A leucine on one of the target's helices stands out at this site, with several side chains of the starting nanobody gathered around it. The target is a nucleotide modification associated domain-containing protein from a marine sediment metagenome.

Target sequence: MSIAKDDLLKMRARLNKKADDILVAKGNDYNAAQQEAGDTLFNLRICALLGIVPSPVDGVLIRMSDKLARLVSLTRPGVVQKVSDESFEDTIIDLRNYADYLLAFIKEAREEPIE

Starting nanobody: QVQLVESGGGLVQAGGSLRLSCTASGYISSDAVKAWYRQAPGKERELVAAISGSGRTVYADSVKGRFTISRDNTKNTVSLQMDSLKPEDTAVYYCNAWDPEHVDRPDYDFWGQGTQVTVSS

The two are predicted to dock like this:
């Protein structure tokens, strides 16, 4: 059994859409009164300001390690067959978004534009 | 599902005091960050104060020295003591709680419906 490149690209495109939708839902400050998700980047900065983590970069790295540990648990023999697709996809999407946040905070720390 | 319920808003004269309180209707982690935000008409929402599970705090510059955030984990509450109130403090104040272990998850980010604070001259 093999994974076709075209099927992987289709899956990537679907996951990109989901990741974008999560980011858009979280990023609009003037909609805060609508009980929508807060801005993840802003809350990571608050964690650093409160001393929960040493910096926003460290905060992202810690969250990424948690997501990786969860994937390790979900993929153990005997477990992987019982876990829902949503559990895998949610964790992967979070990890992908965190990788983007990591790069953004690194560029900020280097005083570089995101683009 | 957790709901946050604010109380203590109202009308007060400049120089007066108010104490806002917010109680959660369900389980929130003891490590949750709790915060107060405010939004005045025509302005963006802004952070007023936040408090960590361990009691560390941050304040907006505009309220530092006048406002005090505190939490009581046994009552599942967060409070904002607002002293020396100014007309510029007039806004809807929102209670917020979120879990730093799930900072990316909207289902761990809880908001109240807001309470009006009006400071008259």
């Amino acid at each position: 059994m093999s994974i076709a490149k075209d099927d992987l690209l289709k899956m990537r495109a679907r996951l990109n859409k989901k990741a974008d939708d999560i980011l858009v839902a979280k990023g609009n400050d003037y909609n805060a009164a609508q009980q929508e998700a807060g801005d993840t980047l802003f809350n990571l900065r608050i964690c650093a300001l409160l001393g929960i983590v040493p910096s926003p970069v460290d905060g992202v790295l810690i969250r990424m390690s948690d997501k990786l540990a969860r994937l390790v648990s979900l993929t153990r023999p005997g477990v992987v067959q019982k876990v829902s697709d949503e559990s895998f996809e949610d964790t992967i999407i979070d990890l992908r978004n965190y990788a983007d946040y990591l790069l953004a905070f690194i560029k900020e720390a280097r005083e570089e534009p995101i683009e | 599902q957790v709901q946050l319920v604010e109380s203590g808003g109202g009308l007060v004269q400049a120089g007066g005091s108010l104490r806002l309180s917010c109680t959660a209707s369900g389980y929130i982690s003891s490590d949750a960050v709790k915060a107060w935000y405010r939004q005045a008409p025509g302005k963006e929402r802004e952070l007023v104060a936040a408090i960590s599970g361990s009691g560390r705090t941050v304040y907006a510059d505009s309220v530092k020295g006048r406002f005090t955030i505190s939490r009581d984990n046994t009552k599942n509450t967060v409070s904002l003591q607002m002293d020396s109130l100014k007309p510029e403090d007039t806004a809807v104040y929102y209670c917020n709680a979120w879990d730093p272990e799930h900072v990316d998850r909207p289902d761990y980010d809880f908001w109240g419906q807001g309470t009006q604070v009006t400071v008259s001259s």

Residues are numbered sequentially along each chain, not by an antibody scheme. All structures and binding changes here are computed, and none is measured. Each variant adds one substitution to the running best, initially the starting nanobody, and is compared with it.

## Variant 1: A50K

Is A50K, in CDR2, predicted to make a weaker binder?

Prediction: Yes, much weaker. The binder's A50 rests against target L50, the prominent leucine, but with lysine the complex has no reliable pose. A long, charged side chain probably cannot fit against this nonpolar surface.

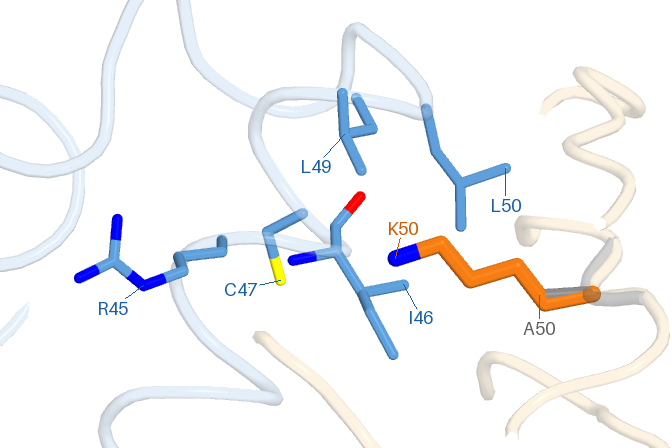
A50K laid onto the earlier pose near target I46, L49 and L50, with the old side chain gray, the new one orange and target residues blue. In every panel, a dashed line is a polar contact in that particular model; the description keeps to bonds found in a majority of the models.

## Variant 2: V103Q

Is the CDR3 variant V103Q predicted to be the better binder?

Prediction: No, far worse. Valine nestles among target T40, N43, L44, R63 and Y98, whereas glutamine leaves the placement uncertain. In this background, a longer polar side chain may be hard to accommodate.

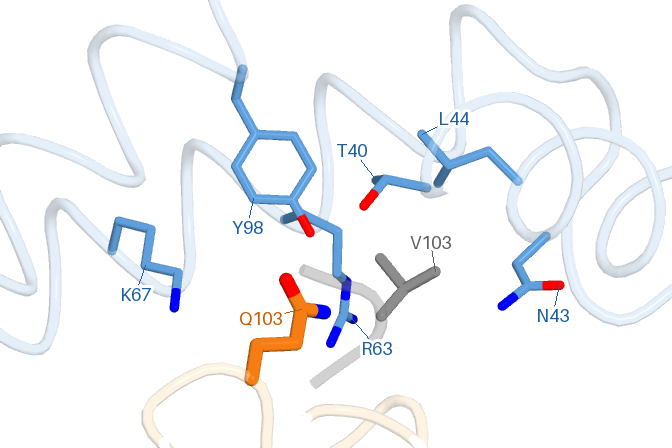
V103Q laid onto the earlier pose among target T40, N43, L44, R63 and Y98.

## Variant 3: I51F

Does I51F, in CDR2, strengthen modelled binding?

Prediction: No, it stays about the same. Isoleucine and phenylalanine both only graze target L50, so the ring seems to add little useful surface.

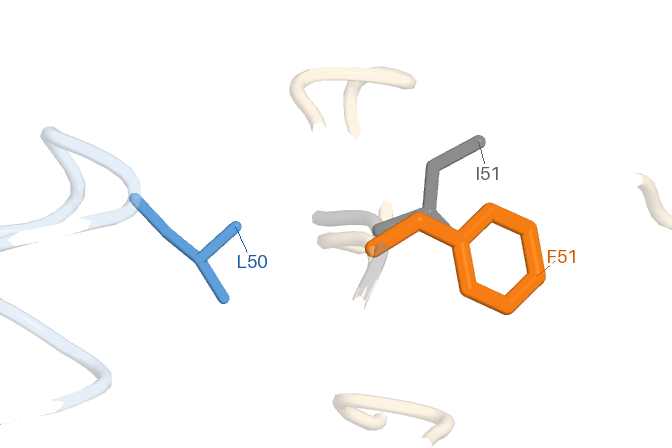
I51F beside target L50.

## Variant 4: Y108E

Is the target expected to be bound less tightly after Y108E, in CDR3?

Prediction: No, more tightly. Neither tyrosine nor glutamate holds a steady contact with the target, but the binder's neighboring D109 gains a hydrogen bond to target N43. The benefit may be indirect, through how the loop sits. Y108E joins the running best.

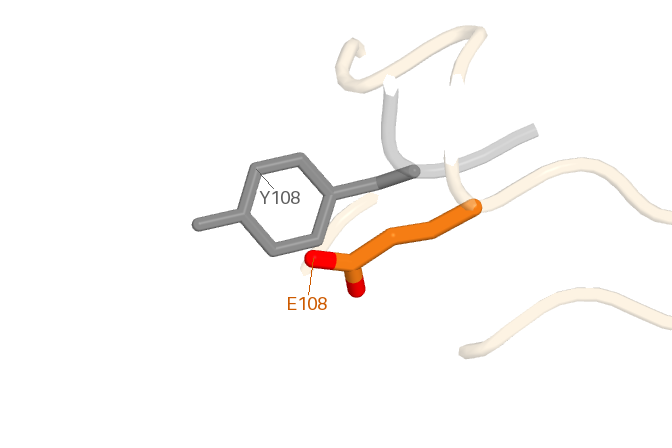
Y108E, with no target residue close enough to draw.

## Variant 5: S52R

Would S52R, in CDR2, make this a weaker binder in the model?

Prediction: Yes, considerably weaker. The small serine tucks against target L50 and I52, and arginine yields no dependable pose. Its bulk and charge probably suit these aliphatic neighbors poorly.

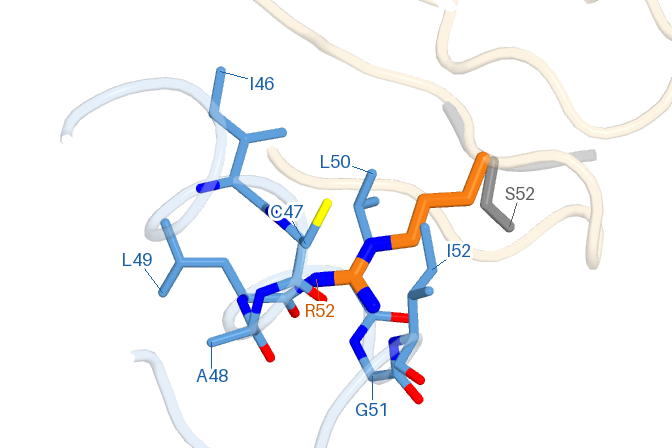
S52R laid onto the earlier pose near target L50, G51 and I52.

## Variant 6: P100S

Does P100S, in CDR3, give the better predicted binder?

Prediction: No, a far worse one. Proline lies against target I52, and its backbone hydrogen-bonds to target R63. With serine, no convincing complex forms. Losing the ring could cost both nonpolar contact and loop stiffness.

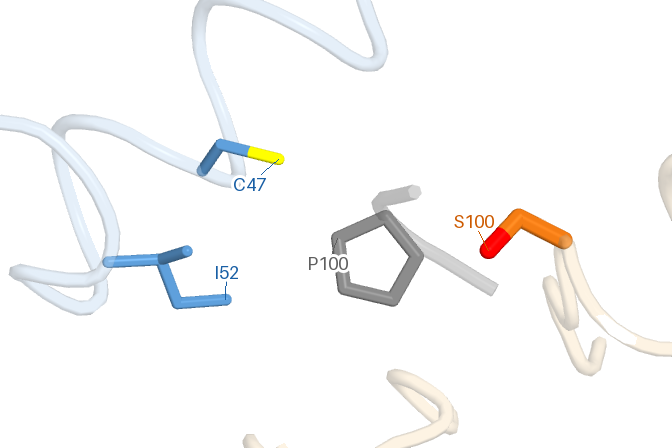
P100S laid onto the earlier pose beside target C47 and I52.

## Variant 7: W98F

Is W98F, in CDR3, computed to strengthen binding?

Prediction: No, binding is about unchanged. Phenylalanine covers the same target residues as tryptophan: N43, I46 and C47. A single aromatic ring appears sufficient on this stretch of helix.

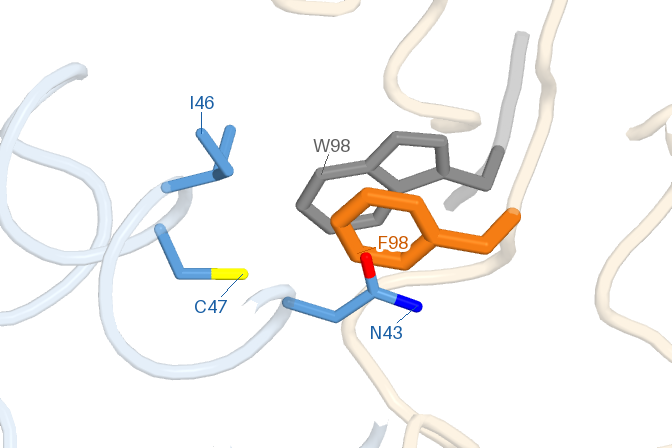
W98F against target N43, I46 and C47.

## Variant 8: P100A

Will the predicted hold on the target be looser after P100A?

Prediction: Yes, much looser. Proline's contacts with target I52 and R63 give way to an uncertain pose. Alanine fares like serine, suggesting that the trouble lies in losing the ring rather than in adding a hydroxyl.

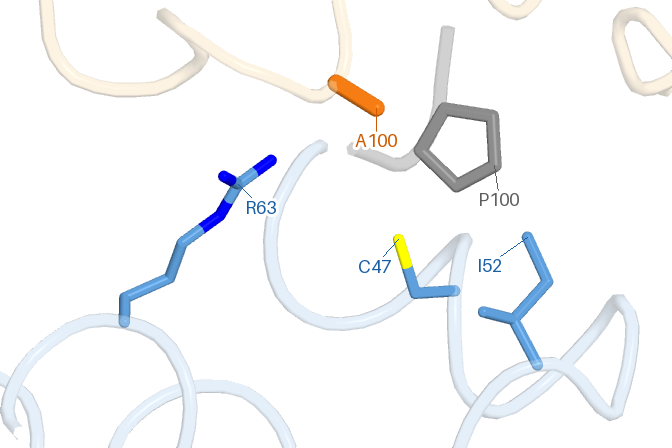
P100A near target C47, I52 and R63.

## Variant 9: D109N

Should D109N, in CDR3, be expected to give a weaker binder?

Prediction: Not weaker; stronger, in fact. Aspartate hydrogen-bonds to target N43, while asparagine bonds to the backbone of target G38. The binder's framework Y37 also gains contact with target A37. A neutral amide, able to donate as well as accept hydrogen bonds, may suit this target loop better. D109N is carried forward alongside Y108E.

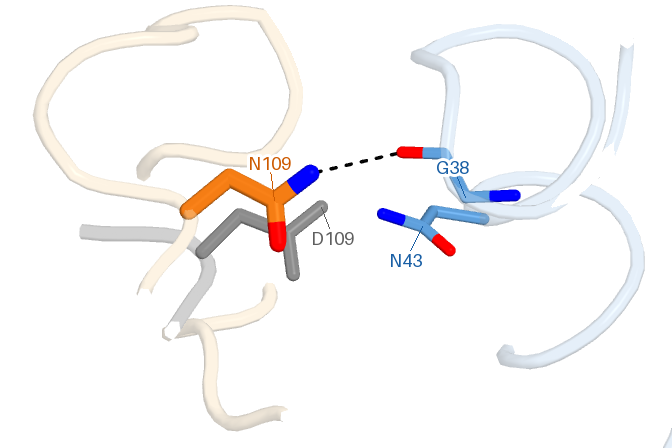
D109N with target G38 and N43.

## Variant 10: E101K

Is the CDR3 variant E101K predicted to be the better binder?

Prediction: Yes, better. Both glutamate and lysine only brush target R63, so local contacts do not explain the gain. Farther away, the binder's framework R45 gains a salt bridge to target D29, plus packing and a backbone hydrogen bond with target Q35. The running best becomes E101K/Y108E/D109N.

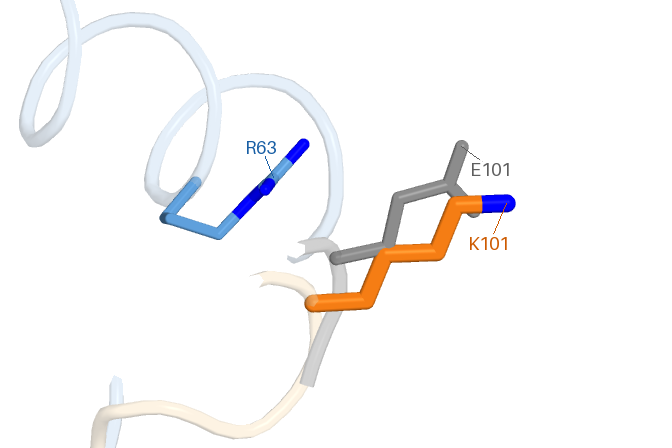
E101K near target R63.

## Variant 11: D104T

Does D104T, in CDR3, strengthen predicted binding?

Prediction: No, binding gets weaker. Aspartate, though close to the target's like-charged D94, forms a salt bridge with target K67 and a hydrogen bond to target Y98. Threonine keeps only the packing against that tyrosine. Other contacts shift too, including loss of the backbone bond from binder P100 to target R63. The carboxylate's partners seem to outweigh the nearby repulsion.

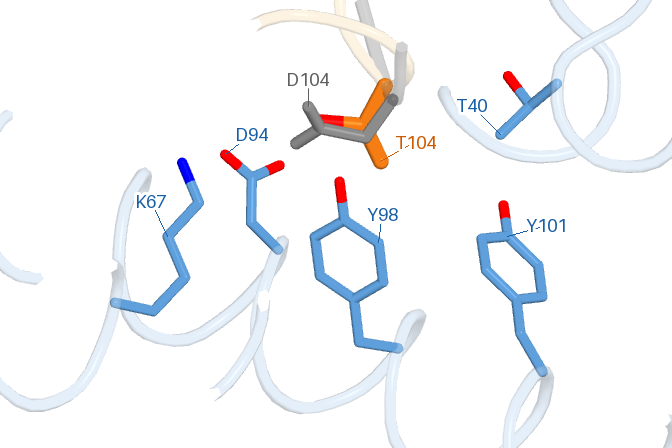
D104T among target K67, D94 and Y98.

## Variant 12: S52Y

Is the target modelled as less tightly bound after S52Y?

Prediction: Yes, far less tightly. Serine fits beside target L50 and I52, but tyrosine leaves the binder without a trustworthy placement. Since it is uncharged and fares like arginine, size is the likelier obstacle.

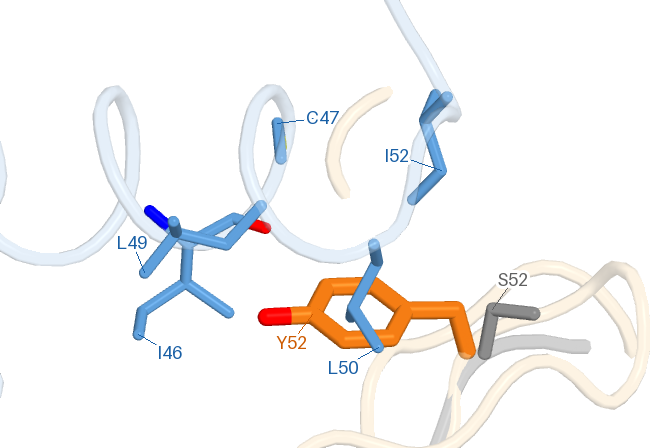
S52Y laid onto the earlier pose near target L50 and I52.

## Variant 13: V103Q

Does V103Q make a weaker predicted binder when added to E101K/Y108E/D109N?

Prediction: Not weaker, just equivalent. Here valine packs against target N43 and L44, with a backbone hydrogen bond to T40. Glutamine touches these only lightly. Meanwhile, binder W98 gains a hydrogen bond to target N43, and binder K101 and D104 engage target R63 as P100 loses its bond to it. These gains may compensate. The contrast with variant 2 suggests that a substitution's cost depends on its background.

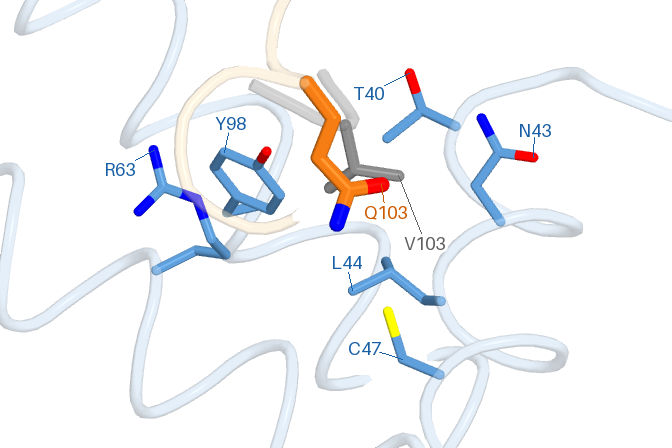
V103Q among target T40, N43, L44, C47, R63 and Y98.

## Variant 14: A50S

Is A50S predicted to give the better binder?

Prediction: No, a much worse one. Alanine's methyl group meets target L50, and adding just a hydroxyl leaves no credible pose. Together with the lysine result, this suggests a snug spot that disfavors polar groups.

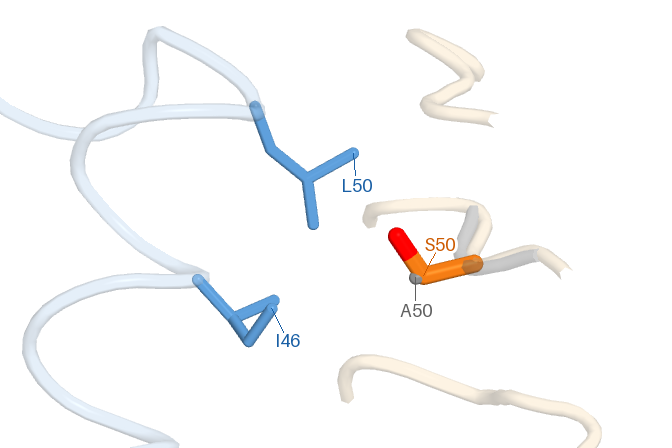
A50S laid onto the earlier pose beside target I46 and L50.

## Variant 15: V33W

Is V33W, in CDR1, expected to strengthen binding?

Prediction: No, binding gets far weaker. Valine also leans on target L50, and with tryptophan the model cannot place the binder reliably. The indole is hydrophobic but probably too large for the space.

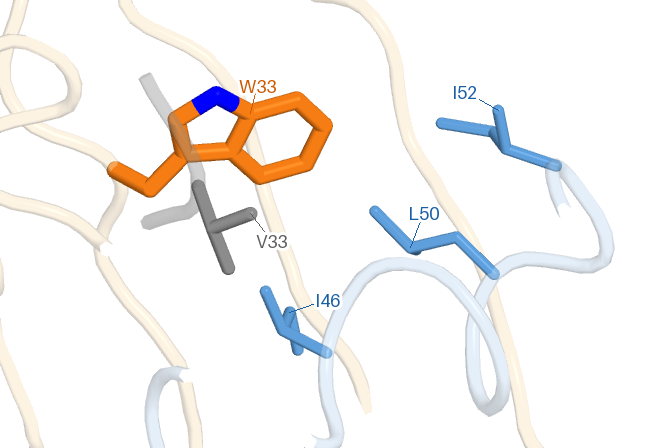
V33W near target I46, L50 and I52.

## Variant 16: S52N

Will the target be held less tightly in the model after S52N?

Prediction: Yes, less tightly. Asparagine keeps serine's contacts with target L50 and I52 and adds a hydrogen bond to that leucine's backbone. Elsewhere, binder R56 and P100 gain packing, but binder Y37 loses target G38, and binder R45 loses its bonds to target D29 and Q35. Even modest extra bulk may shift the nanobody, though at less cost than arginine or tyrosine.

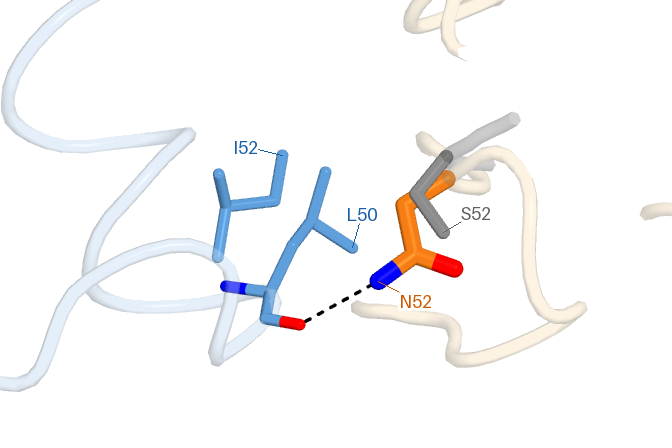
S52N against target L50 and I52.

## Variant 17: P100Y

Is P100Y predicted to make a weaker binder?

Prediction: No, an equivalent one. Proline now touches target C47 and bonds through its backbone to target R63. Tyrosine spreads across target C47, I52, V53, G59, I62 and R63, and hydrogen-bonds to the G59 backbone. Its broad contact may make up for proline's rigidity in a way that serine and alanine cannot, although those are tested in an earlier background.

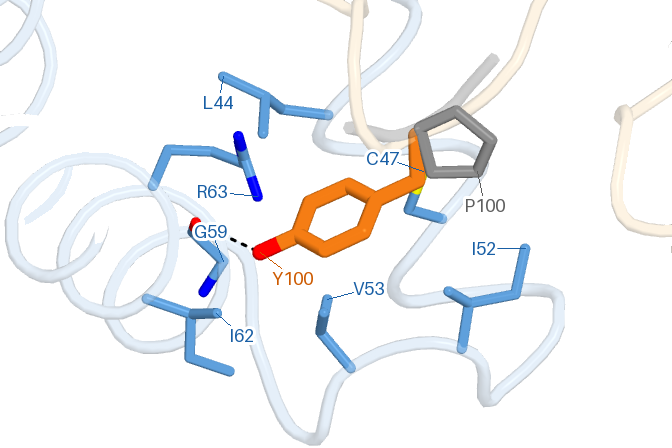
P100Y among target C47, I52, V53, G59, I62 and R63.

## Variant 18: P106A

Does P106A, in CDR3, give the better modelled binder?

Prediction: No, a comparable one. Proline sits against target A25, while alanine merely skims target K26 and Y30. Binder W111 gains contact with Y30, as binder Y37 loses target G38 and binder R45 loses its bonds to target D29 and Q35. This edge appears adaptable, so those framework losses alone may not explain the S52N result.

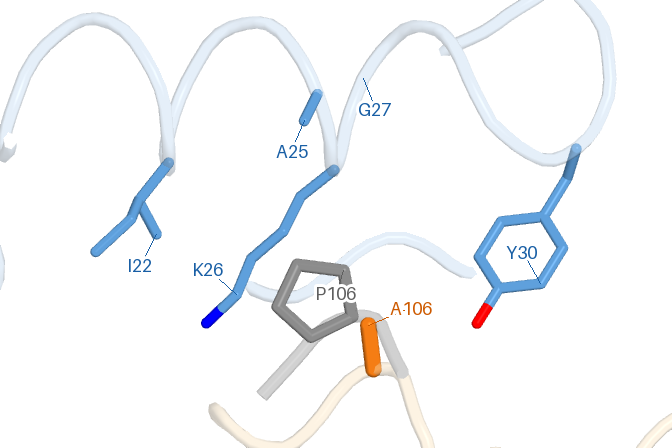
P106A near target A25, K26 and Y30.

## Variant 19: W98M

Does W98M strengthen computed binding?

Prediction: No, binding becomes much weaker. Methionine keeps tryptophan's contacts with target N43 and C47 but loses I46, which binder L47 picks up. Binder Y37 and R45 again lose contacts. Since phenylalanine is tolerated earlier, a flat, rigid ring probably covers this helix better than a flexible chain.

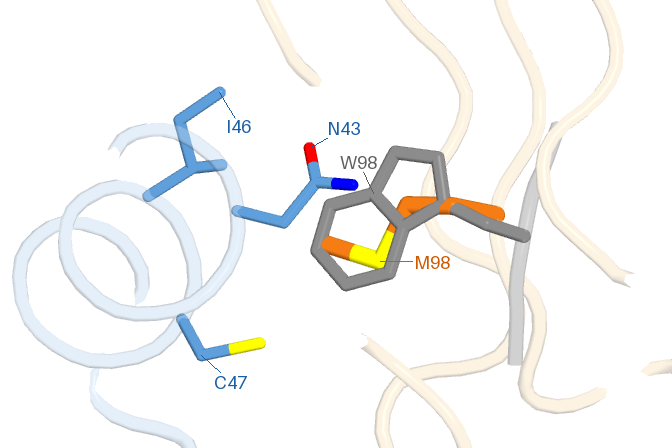
W98M beside target N43, I46 and C47.

## What the target wants

The best design overall is E101K/Y108E/D109N. It is predicted to bind far better than the starting nanobody, with moderate confidence in the modelled interface.

Final nanobody: QVQLVESGGGLVQAGGSLRLSCTASGYISSDAVKAWYRQAPGKERELVAAISGSGRTVYADSVKGRFTISRDNTKNTVSLQMDSLKPEDTAVYYCNAWDPKHVDRPDENFWGQGTQVTVSS

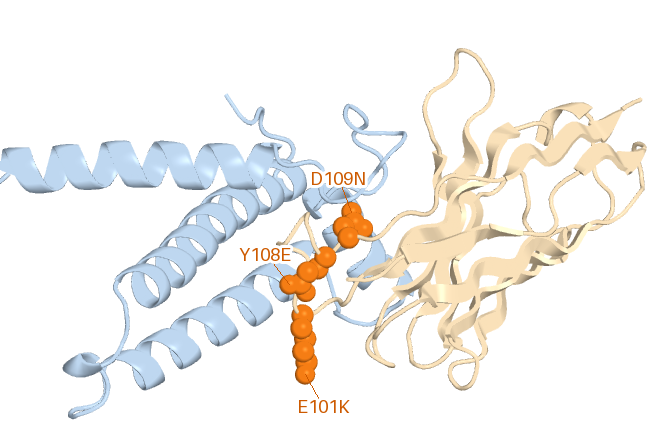
The final complex, with the target pale blue, the binder pale orange and the side chains of E101K/Y108E/D109N as orange spheres.

Around target L50, the predictions favor compact binder residues: V33, A50 and S52. Every larger or more polar replacement tried at these positions fares worse. Against target N43, I46 and C47, they favor an aromatic ring at binder position 98. Binder position 100 accepts proline or tyrosine, while serine and alanine are best avoided. Valine is the safer choice at binder position 103, and binder D104 is worth keeping for its links to target K67 and Y98.

The predicted gains come from the margins of CDR3: lysine at 101, glutamate at 108 and asparagine at 109, the last bonding to the backbone of target G38. The first two seem to act indirectly. Overall, the predictions favor preserving the close nonpolar fit at the center and tuning the loop residues around it.